# Refining a minibinder against the acetyltransferase Pat

The target is Pat, a protein lysine acetyltransferase from Pseudomonas. The sequence used here may cover just one of its domains.

Target sequence: MITGQSTAEHLAAFRPAATEEHWIEALKDGTHVLIRPLQEQDREREFQFIKHLSAGSRRLRFMGTFSEADAPLMDRMMDLDYEKRMAYVALVHKDGQLIEIGVSRYASTPGADQCECAITVADDWQRRGLGTLLGGHLIDAARRNGVKTMSSTDMATNYGMHCLARNLGFTSRYPSEGFSEIIHELDLGK

The binder is a helical miniprotein of 64 residues.

Starting design: MSREEEIRLLRQFLRLAEELAEARGDEELRRRVRSEAGKVDEEIPGGDISAIRKEVVKRLKEEL

Predicted complex (target, then binder):
């Protein structure tokens, strides 16, 4: 019900807080997930999500520099402005509780039109299409926020991320002097 | 997929839909979602539960 305002102005007023973006989507196995922006109320869910990743998945996510989830890490993970630092969380109901099973996020540098992203899915929930859903929403948000290029630098052995990046339209390259890392890039322009 | 699993998926969807309706402050949607959940908890009609789940999900997603 828009009265007397442009559609763009109304939509902007309707979405001043990221918490109003919500989607219920289905994974390939039929499981329903709630995807929405990560919020402070999710701090414990995010902590448990990181804590319960397998050692392999944590190593791939943090490029082998992770020791444990601690307060400084959680403060960084929750430091979002939903414009230059964005994150989406995927939630399912299990045993009467909402639990986090995946997250996508990006961060851009001030004054830059580029961002770096990370997409992580809990081990038991992988290969069900969740990464594609989380990545798609993240790309849409980056595009709406004026980001021109999205990139991810990953361990070359992160084959799951390589496949996901291809499905999302990224192109990939190795750095000129190394084969241990791979760079995925996506042009967000039309 | 088993009948039990189809019922579980329907209940799971309805719990997420209720969460979303509450987050939006949409009391009409919340009441409708709780009504559907009550029907599932009380009795599932005979026949194809997969079709029932898909129909309920389709109807409620149009409102979400």
């Amino acid at each position: 019900m828009i009265t007397g305002q442009s559609t763009a102005e109304h939509l902007a007023a309707f979405r001043p807080a990221a918490t109003e973006e919500h989607w219920i989507e289905a994974l390939k196995d039929g499981t329903h997930v709630l995807i929405r922006p990560l919020q402070e109320q999710d701090r414990e869910r995010e902590f448990q999500f990181i804590k319960h990743l397998s050692a392999g998945s944590r190593r791939l996510r943090f490029m082998g520099t992770f020791s444990e989830a601690d307060a400084p890490l959680m403060d960084r993970m929750m430091d979002l402005d939903y414009e230059k630092r964005m994150a989406y969380v995927a939630l399912v109901h299990k045993d009467g509780q909402l639990i986090e099973i995946g997250v996508s996020r990006y961060a851009s540098t001030p004054g830059a039109d580029q961002c770096e992203c990370a997409i992580t899915v809990a081990d038991d929930w992988q290969r069900r299409g969740l990464g594609t859903l989380l990545g798609g929403h993240l790309i849409d948000a980056a595009r709406r926020n004026g980001v021109k290029t999205m990139s991810s630098t990953d361990m070359a052995t992160n084959y799951g991320m390589h496949c996901l990046a291809r499905n999302l339209g990224f192109t990939s390259r190795y750095p000129s002097e190394g084969f241990s890392e791979i760079i995925h890039e996506l042009d967000l322009g039309k | 997929m088993s009948r039990e699993e189809e019922i579980r998926l329907l209940r799971q969807f309805l719990r997420l839909a209720e969460e979303l309706a509450e987050a939006r402050g949409d009391e009409e949607l919340r009441r409708r979602v709780r009504s559907e959940a009550g029907k599932v908890d009380e009795e599932i009609p005979g026949g194809d539960i997969s079709a029932i789940r898909k129909e309920v999900v389709k109807r409620l997603k149009e409102e979400l």

The site on Pat is mostly a surface of β-strands. These carry the aliphatic target residues I24, V33, L34, L91, V92 and L98, along with G30, T31, H32 and H93, while loops supply H22 and D29. Histidines give a binder a choice, since their rings can both pack against other side chains and form hydrogen bonds.

The starting binder meets this surface with helix 1 (L9, Q12, F13, R15, L16, E19 and L20), helix 3 (V57 and K61) and its terminal residue, L64. Each candidate below is made from the best design so far, called the baseline, and is compared with it. All structures and outcomes are predictions about the interface, unsupported by any experiment.

## F13A

Changing binder F13 to alanine has a negative predicted effect. In the baseline, this phenylalanine extends from helix 1 to lie against target I24 and H32. Alanine keeps only a methyl group, and the candidate cannot be placed on the target with confidence. The ring probably supplies packing that a methyl is too short to replace. The starting design remains the baseline.

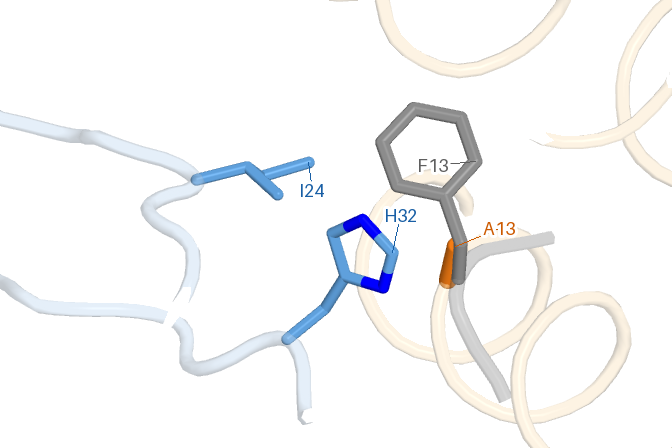
Binder change F13A beside target I24 and H32, with the old side chain in gray, the new one in orange and target residues in blue. Throughout, dashed lines are the polar contacts of just the one model drawn; the text goes by what most predictions agree on, which may be fewer bonds.

## Q12H

With Q12H, the predicted effect is about neutral. The binder's glutamine rests on target H32 and hydrogen-bonds to its backbone. Histidine instead leans on target V92 and H93, and the binder shifts. Binder L9 leaves target G30, and binder E19 loses both its hydrogen bond and its packing with target H93. The new contacts may roughly compensate for the old ones. The change is not kept.

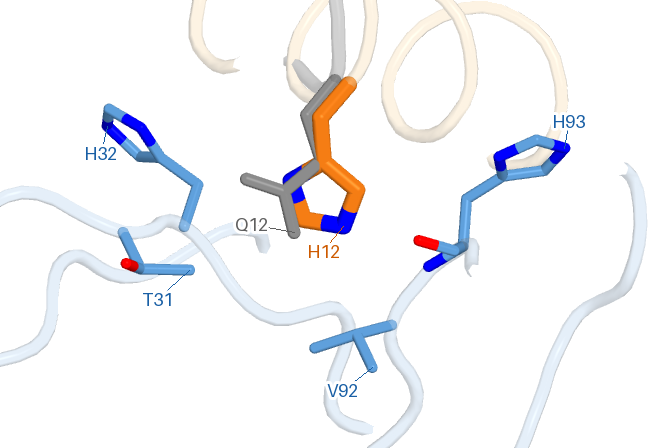
Binder change Q12H, shown with target T31, H32, V92 and H93.

## V57S

The predicted effect of V57S, in binder helix 3, is negative. Valine sits against the ring of target H32, whereas the serine candidate has no reliable binding arrangement. Serine is smaller and polar, so a likely explanation is that this position needs a nonpolar surface to support the histidine. V57 stays.

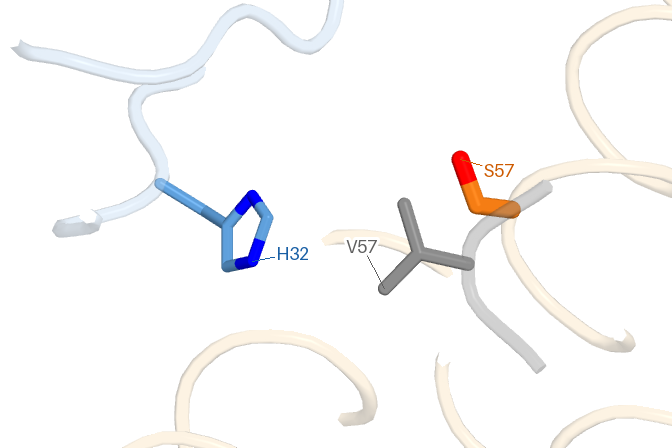
Binder change V57S near target H32, with the candidate laid onto the baseline's pose.

## E19M+L64Y

This candidate combines E19M with L64Y, and the predicted effect is negative. In the baseline, binder E19 hydrogen-bonds to target H93 and touches both H93 and L98, while binder L64 contacts target I24. After the changes, the binder's placement is uncertain. Methionine lacks the glutamate's carboxylate, and tyrosine is bulkier than leucine, so either could be responsible. Neither is carried forward.

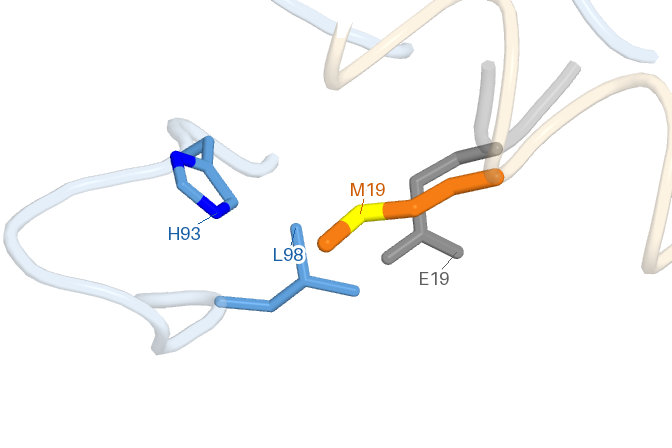
The binder's E19M change, with target H93 and L98.

## L20V

For L20V, the predicted effect is strongly positive. Binder L20 lies against target H22 and I24, and valine preserves those contacts despite being a carbon smaller. One helical turn away, binder L16 gains a contact with target L34.

A plausible reading is that the shorter side chain lets helix 1 settle more comfortably onto the strands. A change can thus show its effect in a neighbor's contacts while its own partners stay the same. This candidate becomes the baseline.

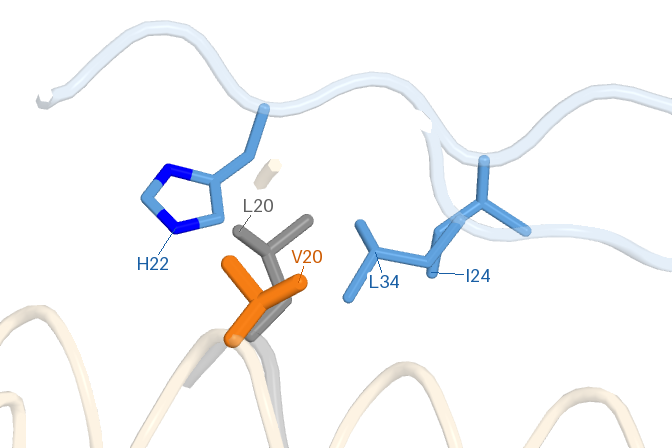
Binder change L20V among target H22, I24 and L34.

## R53F

Replacing binder R53 with phenylalanine has a strongly negative predicted effect. The arginine, on helix 3, only grazes target H32, while the new ring packs against it. Binder L9 also gains target T31, and binder A23 gains target H22. However, binder Q12 no longer packs against target H32, and binder L16 loses target L34 and H93.

The ring may nudge helix 1 out of a better position, so that contacts gained in one place cost more valuable ones elsewhere. The baseline keeps R53.

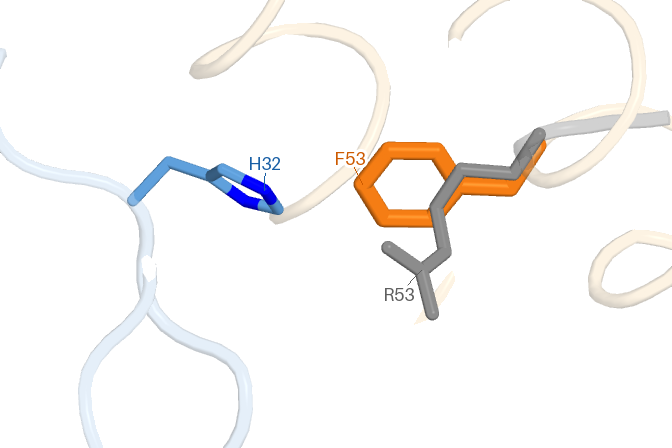
Binder change R53F next to target H32.

## L9R+F13N

Together, L9R and F13N give a strongly negative predicted effect. Binder L9 ordinarily covers target G30, and binder F13 spans target I24 and H32. With a charged residue and a small polar one in their places, no dependable complex emerges. Losing the ring fits the F13A result, but the arginine's share cannot be separated out. Both changes are dropped.

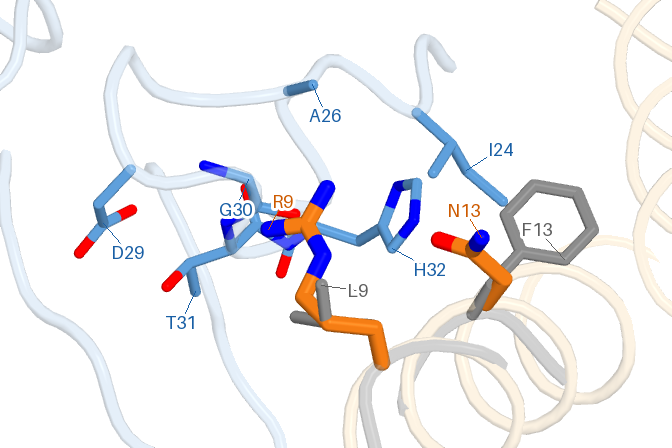
Binder changes L9R+F13N laid onto the baseline's pose, with target I24, A26, D29, G30, T31 and H32.

## A51R

The predicted effect of A51R is essentially neutral. Although binder position 51 belongs to helix 3, neither alanine nor arginine makes a lasting contact with the target there. That probably explains why so large a difference in size and charge matters so little. The baseline is unchanged.

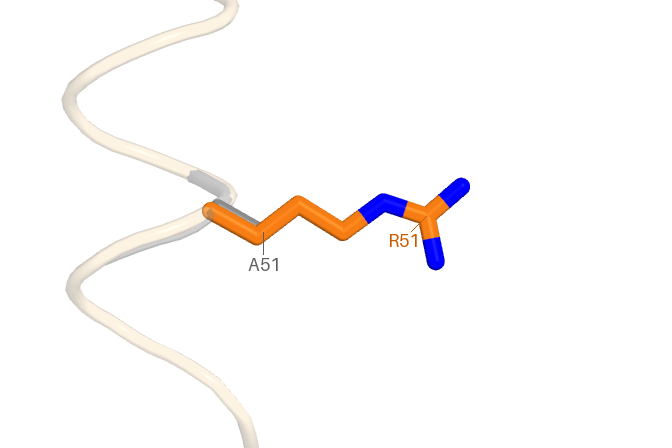
Binder change A51R, with no target residue near enough to be drawn.

## L9A+V20L

When L9A is paired with the reversal V20L, the predicted effect is strongly negative. Alanine at binder position 9 loses the contact with target G30. Leucine at position 20 keeps target H22 and I24 and also reaches W23 and L34. Elsewhere, binder Q12 moves its packing from target H32 to H93, and binder A23 meets target H22.

Leucine touches more of the target than valine does, yet the earlier single change favored valine. The reversal therefore probably contributes to the decline, and trimming L9 may add to it. The baseline retains L9 and V20.

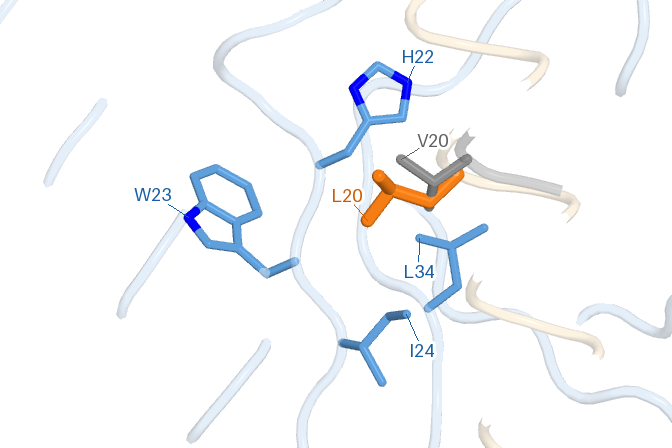
The binder's V20L change, with target H22, W23, I24 and L34.

## F13S

A strongly negative predicted effect follows from F13S. The binder loses the ring that lay across target I24 and H32, and its position on the target becomes unclear. Alanine and serine have now each fared badly as single changes. One is nonpolar and the other polar, which points to the missing bulk of the ring as the shared problem. F13 is retained.

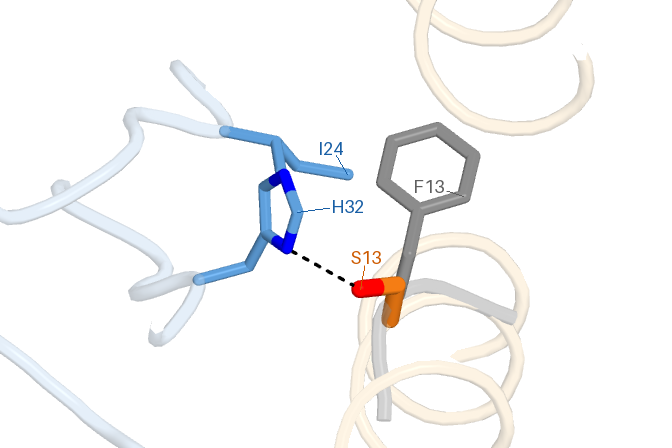
Binder change F13S beside target I24 and H32.

## L16Y+I49P

The pair L16Y+I49P is strongly negative in its predicted effect. Binder L16 occupies the middle of the site, among target I24, H32, V33, L34 and H93, while binder I49 has no persistent target partner. The candidate yields no trustworthy arrangement of the two proteins.

Tyrosine may be too large for the space that leucine fills. Proline, which restricts the backbone and lacks an amide hydrogen, could also disturb helix 3. These explanations cannot be told apart here, and neither change is kept.

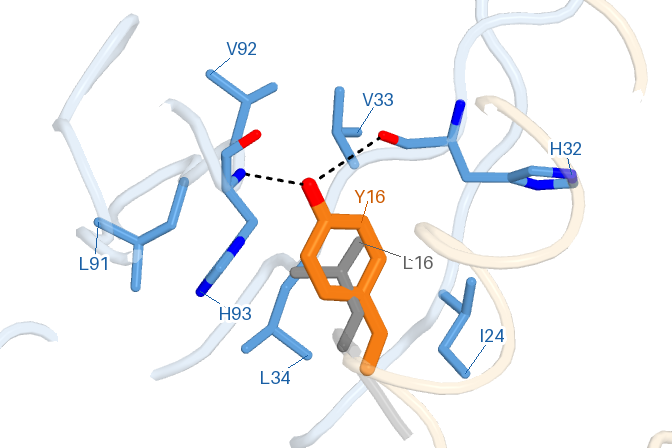
The binder's L16Y change, with target I24, H32, V33, L34, L91, V92 and H93.

## V20Y+A51M

For V20Y combined with A51M, the predicted effect is strongly negative. Binder V20 fits against target H22 and I24, and binder A51 stays off the target. Once both are changed, the binder cannot be positioned reliably. Position 51 tolerated arginine, and position 20 did better with valine than with leucine, so crowding by tyrosine is the likelier cause, though it is not tested alone. The baseline stands.

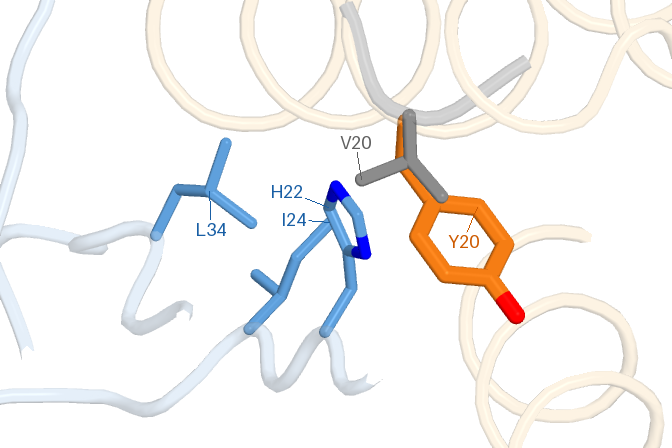
The binder's V20Y change near target H22, I24 and L34.

## F13H+L64R

Introducing F13H and L64R produces a strongly negative predicted effect. In the baseline, binder F13 and L64 both contact target I24, and F13 also meets target H32. The candidate has no well-defined binding position. Histidine keeps a ring but is smaller and more polar, and arginine is charged, so both plausibly make poorer partners for an isoleucine. The pair is discarded.

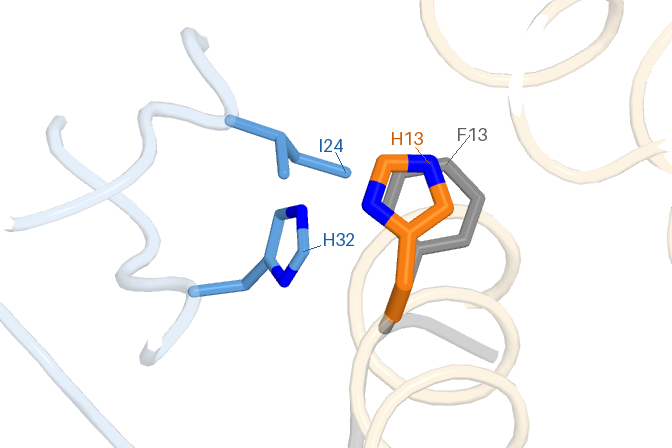
The binder's F13H change, with target I24 and H32.

## R8P

With proline replacing binder R8, the predicted effect is negative. Neither residue holds a steady contact with the target, so contacts do not explain the result. Proline may distort helix 1 just ahead of the interface residues L9, Q12 and F13. R8 remains.

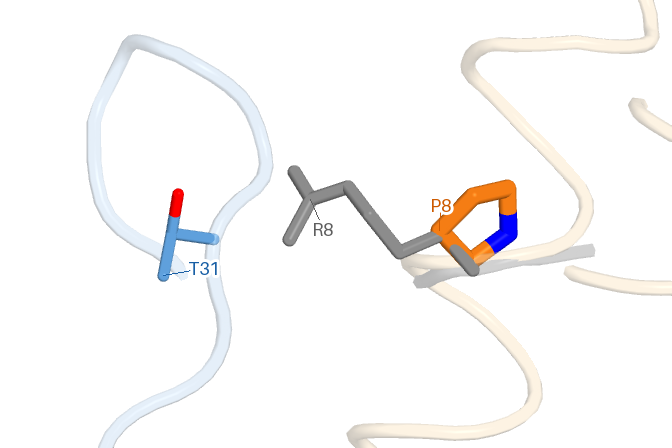
Binder change R8P, shown with target T31.

## Q12N+R34E

This candidate carries Q12N and R34E, and its predicted effect is strongly positive. Binder Q12 packs against target H32 and hydrogen-bonds to its backbone. The shorter asparagine gives up that packing and makes hydrogen bonds to the backbone of target H32 and H93. Binder L9 moves from target G30 to T31, binder A23 gains target H22, and binder L16 loses target H93.

An amide can both donate and accept hydrogen bonds, and asparagine's reach may suit the backbone groups here. Binder position 34, on helix 2, has no stable target contact before or after, but reversing its charge could affect the fold or the overall electrostatics. The credit belongs to the pair, which enters the baseline.

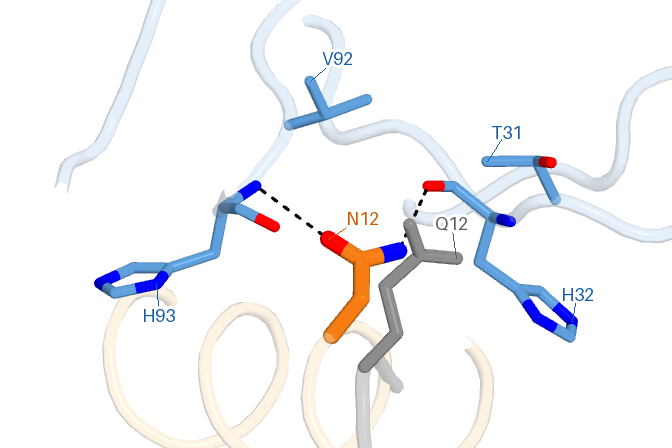
The binder's Q12N change, with target T31, H32, V92 and H93.

## A17L+L64Y

The predicted effect of A17L together with L64Y is negative. Binder A17 only brushes target I24, whereas leucine packs against it. Tyrosine at binder position 64 keeps the contact with target I24 and adds a hydrogen bond to its backbone. Meanwhile, binder L16 loses its own contact with I24. The larger side chains may be displacing this central leucine from a shared partner. Neither change is adopted.

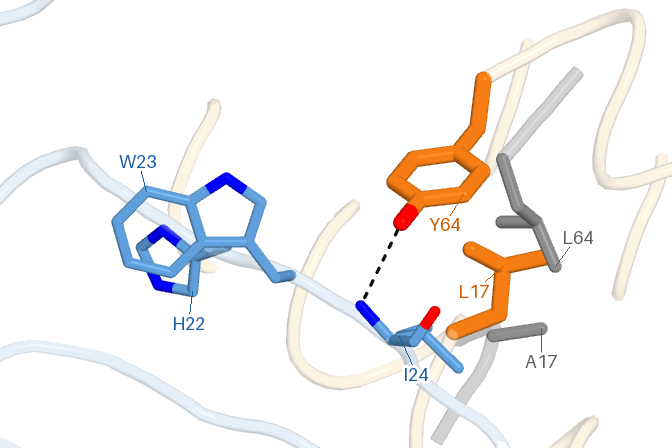
Binder changes A17L+L64Y around target H22, W23 and I24.

## The resulting design: Q12N+L20V+R34E

The best design overall carries Q12N+L20V+R34E. Relative to the start, the predicted effect is strongly positive, and the interface is modelled with confidence.

Final design: MSREEEIRLLRNFLRLAEEVAEARGDEELRRRVESEAGKVDEEIPGGDISAIRKEVVKRLKEEL

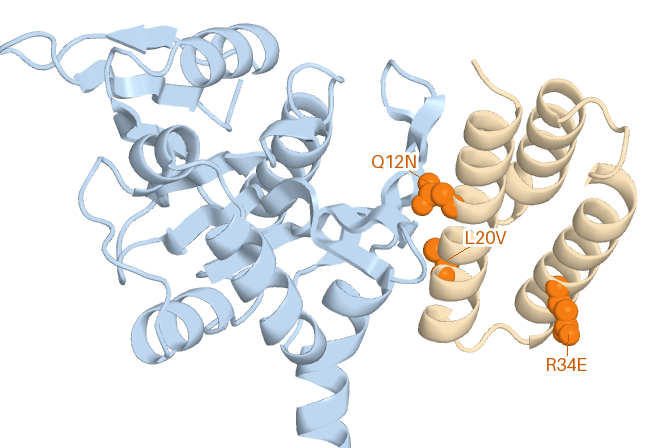
The whole final complex, with the target in pale blue, the binder in pale orange and the side chains that differ from the start as orange spheres.

## What this target wants from a binder

The predictions favor a helix that lays a closely fitted nonpolar face across target I24 and H32. Binder F13 spans these residues, and every candidate that replaces it fares worse. Binder L16 sits centrally, touching target I24, H32, V33, L34 and V92 in the final design. At binder position 20, compact valine is preferred against target H22 and I24. Binder V57 supports target H32 from helix 3, where serine is a poor substitute.

Around this core, the favored design has asparagine at binder position 12 bonding to the target backbone, together with glutamate at binder position 34. Binder L9, R15, E19, A23 and L64 complete the rim against target T31, H93, L98, H22 and I24 respectively, although none is tested by a single change.

The predictions argue against small or polar replacements at binder positions 13 and 57, extra bulk at 20, phenylalanine at 53 and proline at 8. They also suggest caution with any change that adds contacts by crowding the area around target I24 or H32. On this surface, the fit of the helix appears to matter more than how much of the target it touches.